The starting design is a nanobody that meets its target, a tetrahaem cytochrome domain-containing protein from Gammaproteobacteria, mainly through a positively charged CDR3 loop. All structures and binding effects described here are computed predictions, and none is measured. Residues are numbered sequentially along each chain, not by an antibody scheme.

Target sequence: MKTILTAMLSLLLTVTASWVYADAEPDWKSLATEYTLKPHHQKLKFDCVMCHQGNDPEAFEPLETESCLSCHGSAKIVADRLQFMDPNHTNPHNSFHDGLSLDCYECHAEHEPSTNLCADCHTTTSWMGKVP

Starting nanobody: QVQLQESGGGLVQAGGSLRVSCAASGRIVEKYLMAWFRQAPGKEREFLAAMNSDGSTKYGDSVRGRFTISRDYAKNSVDLQLDGLRPEDTAVYYCAAVFRKRVTVRPERYRYWGQGTQVTVSS

In the binder's CDR1, Arg27 and Lys31 form salt bridges with target Glu61, and Tyr32 rests on Pro62. In CDR3, Phe99 lies against target Pro62 and Tyr105, while Arg100, Lys101 and Arg102 all hydrogen-bond to target Glu106. Further salt bridges run from binder to target: Lys101 to Asp103, Arg102 to Asp98, Arg106 and Arg109 to Asp120, and Arg111 to Glu112.

## Variant 1: position 99

Swapping binder phenylalanine 99 to leucine ranks lower than the starting design. The ring sits against target Pro62 and Tyr105, whereas the leucine variant cannot be placed reliably. A smaller, branched side chain may cover those two rings less well, so phenylalanine stays.

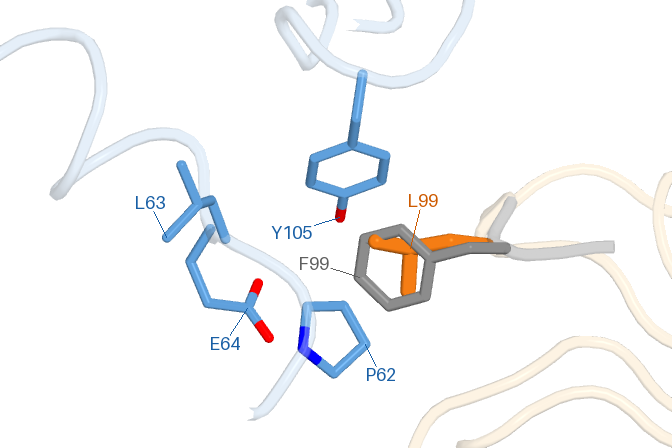
Phenylalanine 99 to leucine near target Pro62 and Tyr105, with the old side chain gray, the new one orange and target residues blue. Only one of the repeated predictions is pictured each time, with dashes for its possible hydrogen bonds; the text follows the consensus of the predictions, so the two can differ.

## Variant 2: positions 27, 100, 106 and 109

The binder takes arginine 27 to phenylalanine, arginine 100 to lysine, arginine 106 to lysine and arginine 109 to tryptophan, and the modelled interface deteriorates. These arginines supply polar contacts to target Glu61, Glu106, Thr115, Asn116 and Asp120. The new arrangement is uncertain, and no single swap can be blamed. None is kept.

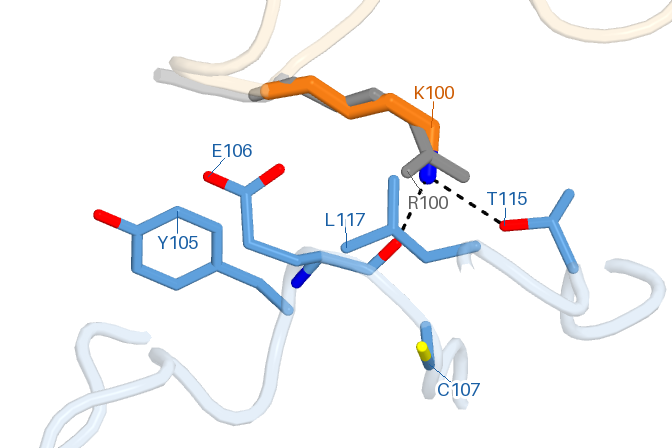
Arginine 100 to lysine, with target Tyr105, Glu106 and Thr115.

## Variant 3: position 99

Changing binder phenylalanine 99 to methionine is predicted to be harmful. No dependable structure shows whether the contacts with target Pro62 and Tyr105 survive. Methionine is hydrophobic but flexible, and together with leucine it suggests that this patch prefers a flat ring to an aliphatic chain.

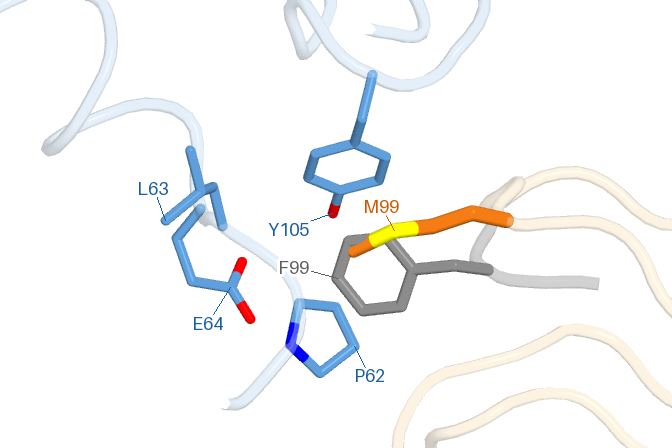
Phenylalanine 99 to methionine beside target Pro62, Leu63, Glu64 and Tyr105.

## Variant 4: position 102

With binder arginine 102 swapped to lysine, the design ranks far lower. Arginine pairs with target Asp98 while its backbone hydrogen-bonds to Glu106, and the lysine variant has no trustworthy placement. Since the charge is preserved, arginine's reach or its broad guanidinium group probably matters. The starting design remains the working design.

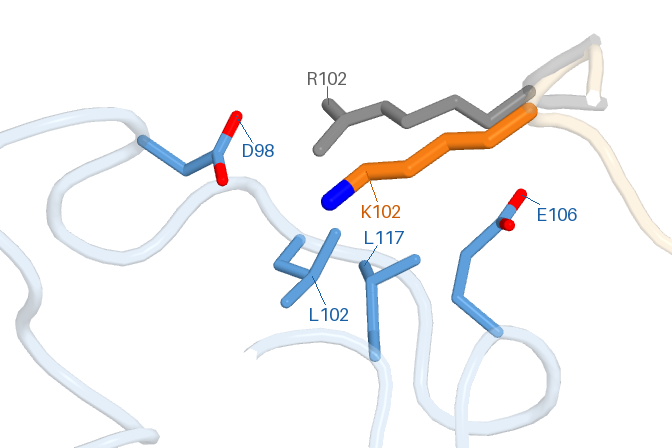
Arginine 102 to lysine, overlaid on the earlier design's pose near target Asp98 and Glu106.

## Variant 5: position 104

The swap of binder threonine 104 to serine is predicted to stabilize the complex greatly. Threonine only grazes target Asp120, but serine hydrogen-bonds to it. Removing the methyl group plausibly lets the hydroxyl turn toward the carboxylate.

Neighboring residues adjust and may share in the gain. Binder Arg106 moves a hydrogen bond from the backbone of target Asp120 to that of Asn116 and settles against Ala119. Binder Arg109 gives up its packing against target Thr115 and its bond to Asn116, and bonds to the Glu106 backbone. This variant becomes the working design.

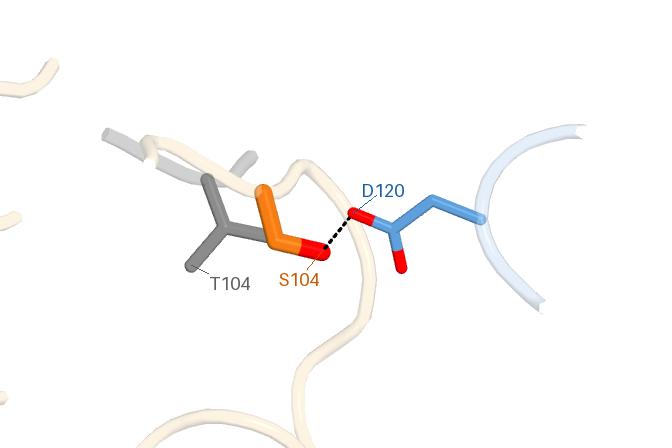
Threonine 104 to serine next to target Asp120.

## Variant 6: position 100

Taking binder arginine 100 to phenylalanine makes the modelled interface deteriorate sharply. Arginine lies along target Glu106 and hydrogen-bonds to Thr115 and the backbones of Tyr105 and Glu106. The variant's contacts are unresolved, but a phenyl ring cannot donate those bonds, which likely explains the loss. Arginine stays.

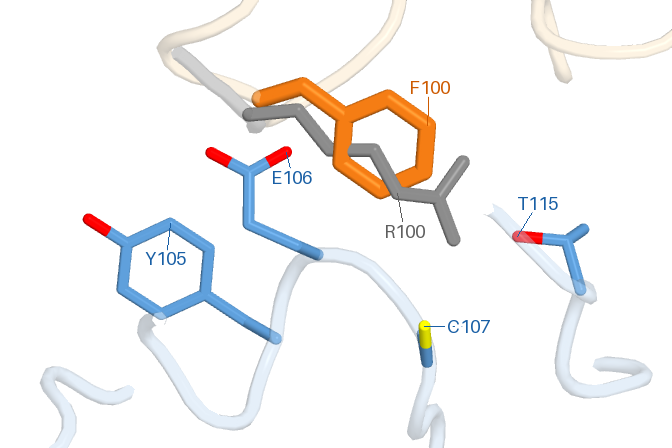
Arginine 100 to phenylalanine among target Tyr105, Glu106, Cys107 and Thr115.

## Variant 7: position 99

Binder phenylalanine 99 to arginine is predicted to be very harmful. Arginine keeps contact with target Tyr105, forms a salt bridge with Glu64 and bonds to the Leu63 backbone, but no longer covers Pro62. Although binder Lys31 and Arg109 gain contacts, Arg100 loses its packing against target Glu106 and its bond to Thr115, and binder Lys101 loses its bond to target Tyr105. The added charge pairing apparently cannot repay the missing ring and disturbed neighbors.

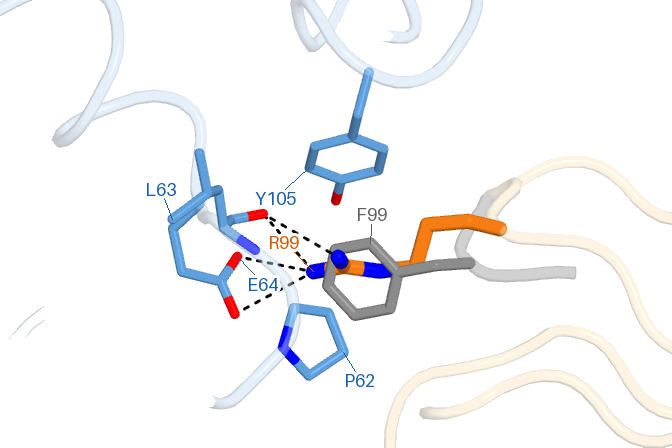
Phenylalanine 99 to arginine, with target Pro62, Leu63, Glu64 and Tyr105.

## Variant 8: position 106

A variant changing binder arginine 106 to tyrosine ranks lower than the working design. Tyrosine still leans on target Asp120 and bonds to its backbone, but the salt bridge goes, along with the contacts to Asn116 and Ala119. Binder Arg109 pairs with Asp120, as it does in the starting design, yet this seems too little to replace a positive charge at 106.

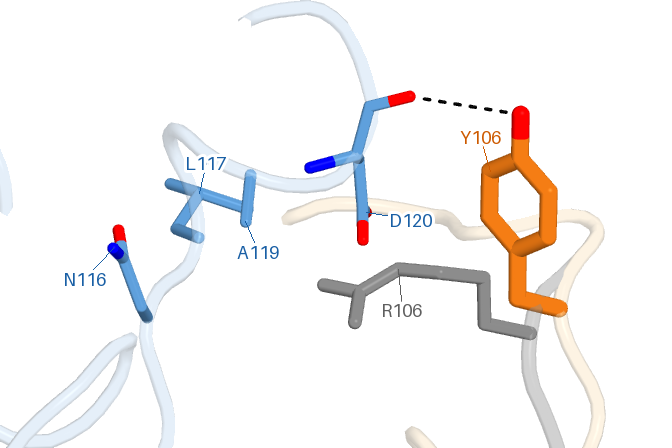
Arginine 106 to tyrosine near target Asn116, Ala119 and Asp120.

## Variant 9: position 104

Swapping binder serine 104 to arginine is predicted to destabilize the complex severely. The long side chain abandons the hydrogen bond to target Asp120 and reaches Glu106 and Leu117. Among other shifts, binder Lys101 trades target Asp103 for Glu64, binder Arg102 leaves Leu117, and binder Arg106 loses its bond to Asn116. Serine outranks both threonine and arginine, which suggests there is little room here, and it is retained.

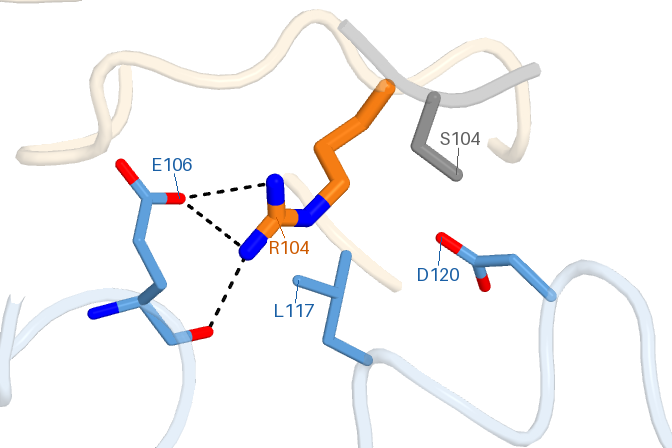
Serine 104 to arginine, with target Glu106, Leu117 and Asp120.

## Variant 10: position 106

When binder arginine 106 goes to isoleucine, the design ranks far lower. Isoleucine touches target Asp120 but offers neither a salt bridge nor a hydrogen bond. Binder Arg109 shifts toward Asp120 and releases target Glu106. The order of arginine, then tyrosine, then isoleucine is consistent with a site that rewards polar contact, and positive charge above all.

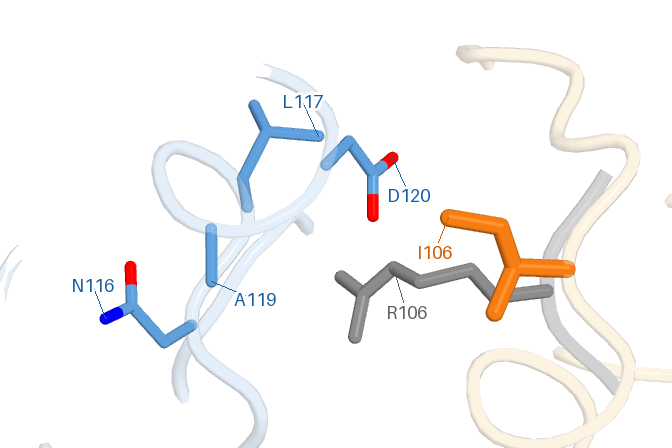
Arginine 106 to isoleucine beside target Asn116, Ala119 and Asp120.

## Variant 11: position 111

The binder swaps arginine 111 to asparagine, and the modelled interface improves. Asparagine stays against target Glu112 without the salt bridge. Binder Tyr112 now also meets Glu112, the backbone of binder Gln1 bonds to target Tyr35, and binder Arg100 bonds to the target Cys107 backbone. Binder Lys101 loses its pairing with target Asp103. The shorter side chain may allow a better overall seating that outweighs the lost salt bridges. Asn111 joins Ser104 in the working design.

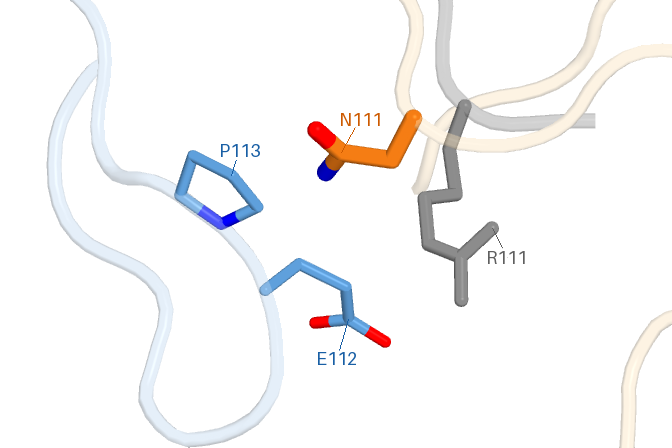
Arginine 111 to asparagine near target Glu112 and Pro113.

## Variant 12: position 105

Changing binder valine 105 to asparagine is predicted to be harmless, with the rank about level. Neither side chain makes lasting contact with the target, which probably explains the indifference. The working design keeps valine.

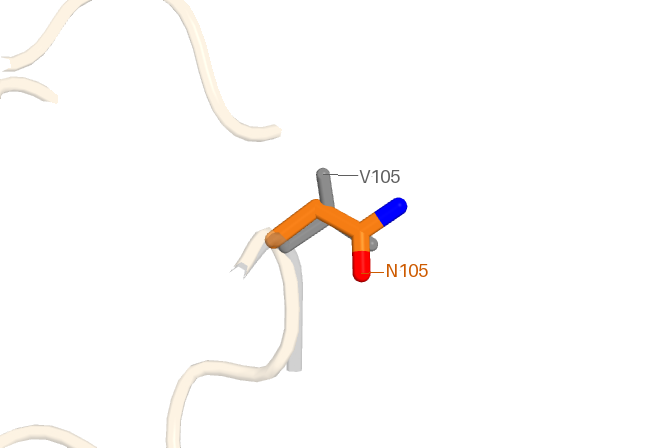
Valine 105 to asparagine, with no target residue near enough to draw.

## Variant 13: positions 31, 32, 99 and 109

Together, the binder swaps lysine 31 to glutamate, tyrosine 32 to leucine, phenylalanine 99 to serine and arginine 109 to methionine are predicted to destabilize the complex strongly. Beforehand, Lys31 pairs with target Glu61, both aromatic rings cover target Pro62, and Arg109 engages target Glu106, Thr115 and Leu117. The variant yields no reliable arrangement. Charge repulsion, lost ring packing and lost hydrogen bonds are all plausible causes, but they cannot be separated. The set is dropped.

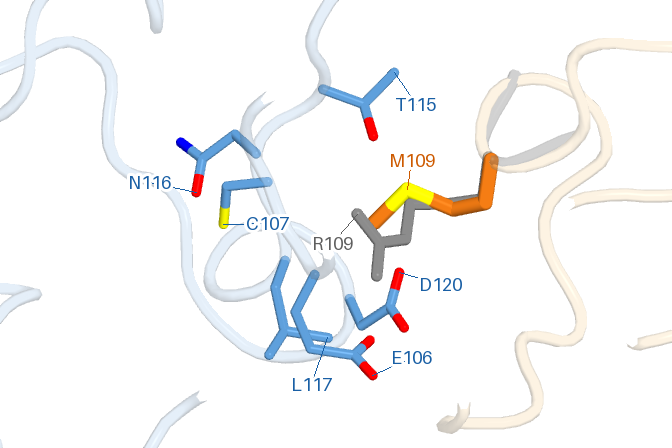
Arginine 109 to methionine, overlaid on the earlier design's pose near target Glu106, Thr115 and Leu117.

## Variant 14: position 99

Binder phenylalanine 99 to tryptophan leaves the ranking essentially unchanged. The indole preserves the contacts with target Pro62 and Tyr105 and adds a hydrogen bond to the Leu63 backbone. That fits a preference for an aromatic side chain, though the contacts do not explain why the extra bond brings no clear gain. The working design is unaltered.

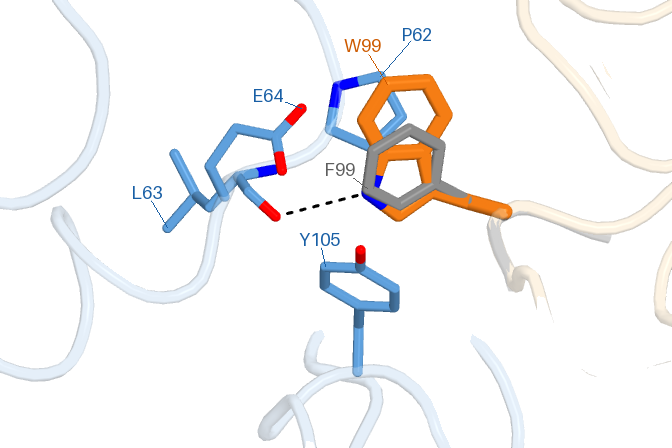
Phenylalanine 99 to tryptophan beside target Pro62, Leu63 and Tyr105.

## Variant 15: position 109

Swapping binder arginine 109 to phenylalanine is predicted to be harmful. The ring spreads over target Thr115, Asn116, Leu117 and Asp120, but forfeits the salt bridge to Glu106 and the hydrogen bonds to Thr115 and the Glu106 backbone. Binder Arg100 also loses bonds to the target backbone, and binder Arg106 moves one from Asn116 to Ala119. Broader packing seems a poor substitute for this polar network, and arginine stays.

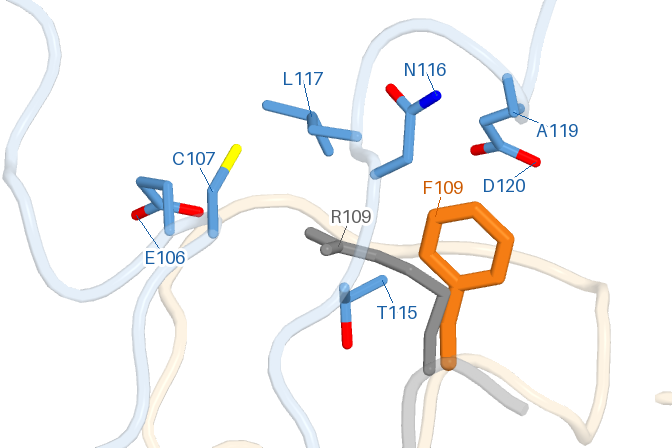
Arginine 109 to phenylalanine among target Glu106, Thr115, Leu117 and Asp120.

## Variant 16: positions 28, 30, 99 and 105

A binder combining isoleucine 28 to glycine, glutamate 30 to lysine, phenylalanine 99 to tryptophan and valine 105 to asparagine ranks higher. Gly28 brushes target Phe60, Glu61 and Pro62, where isoleucine has no persistent contact. Positions 30 and 105 have no steady partner before or after. Trp99 extends its packing from target Pro62 and Tyr105 to Leu63 and Glu64, and bonds to the Leu63 backbone. Binder Arg27 gains hydrogen bonds to target Tyr35 and the Pro57 backbone, plus a salt bridge with Glu58, while binder Arg106 loses its bond to target Asn116.

Glycine may let CDR1 reposition Arg27, and lysine may suit the acidic target better than glutamate. The swaps at 99 and 105 are each neutral alone, so the gain could come from CDR1 or from the combination. All four are carried forward.

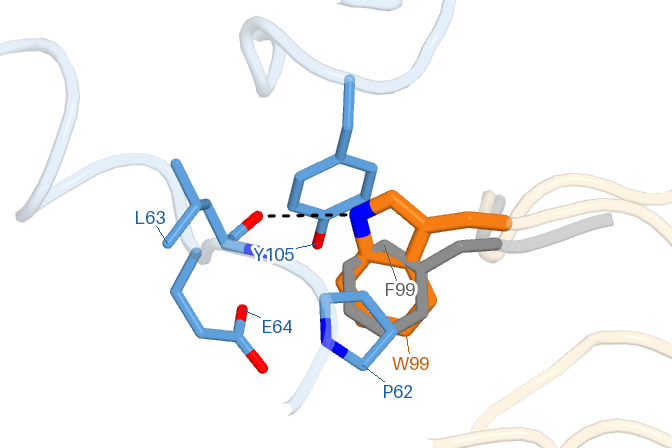
Phenylalanine 99 to tryptophan, with target Pro62, Leu63, Glu64 and Tyr105.

## The resulting design

Variant 16 is the best design overall and ranks far higher than the start. It carries Gly28, Lys30, Trp99, Ser104, Asn105 and Asn111, and its interface is predicted with confidence.

Final nanobody: QVQLQESGGGLVQAGGSLRVSCAASGRGVKKYLMAWFRQAPGKEREFLAAMNSDGSTKYGDSVRGRFTISRDYAKNSVDLQLDGLRPEDTAVYYCAAVWRKRVSNRPERYNYWGQGTQVTVSS

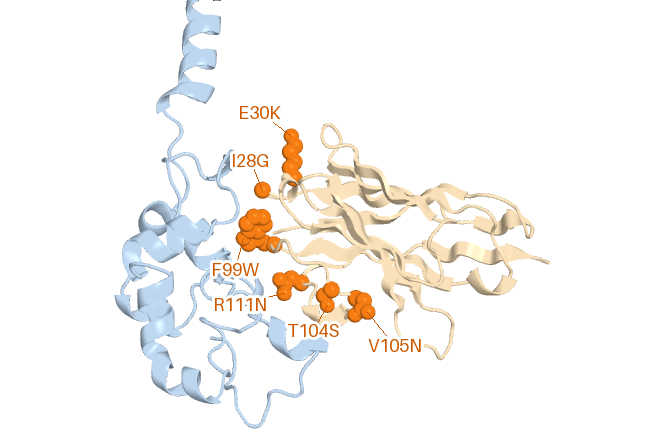
The whole final complex, with the target pale blue, the binder pale orange and side chains that differ from the start as orange spheres.

## What this target wants

The predictions favor a basic CDR3 facing target Asp98, Glu106 and Asp120. Arginine is preferred at binder positions 100, 102, 106 and 109, where every replacement tried ranks lower, even lysine at 102. Binder position 99 does best with phenylalanine or tryptophan against target Pro62 and Tyr105, and position 104 with a small serine that can bond to target Asp120.

Binder Arg27, Lys31, Tyr32 and Lys101 add modelled contacts, though none is tested alone. Position 111 favors asparagine over arginine, and position 105 accepts either valine or asparagine. Gly28 and Lys30 have support only as part of a combination.

The predictions argue against aliphatic side chains at 99, bulk at 104 and hydrophobic replacements for the central arginines. They also discourage adding positive charge indiscriminately: arginine at 99 or 104 makes a new salt bridge, yet displaces neighboring contacts and ranks far lower.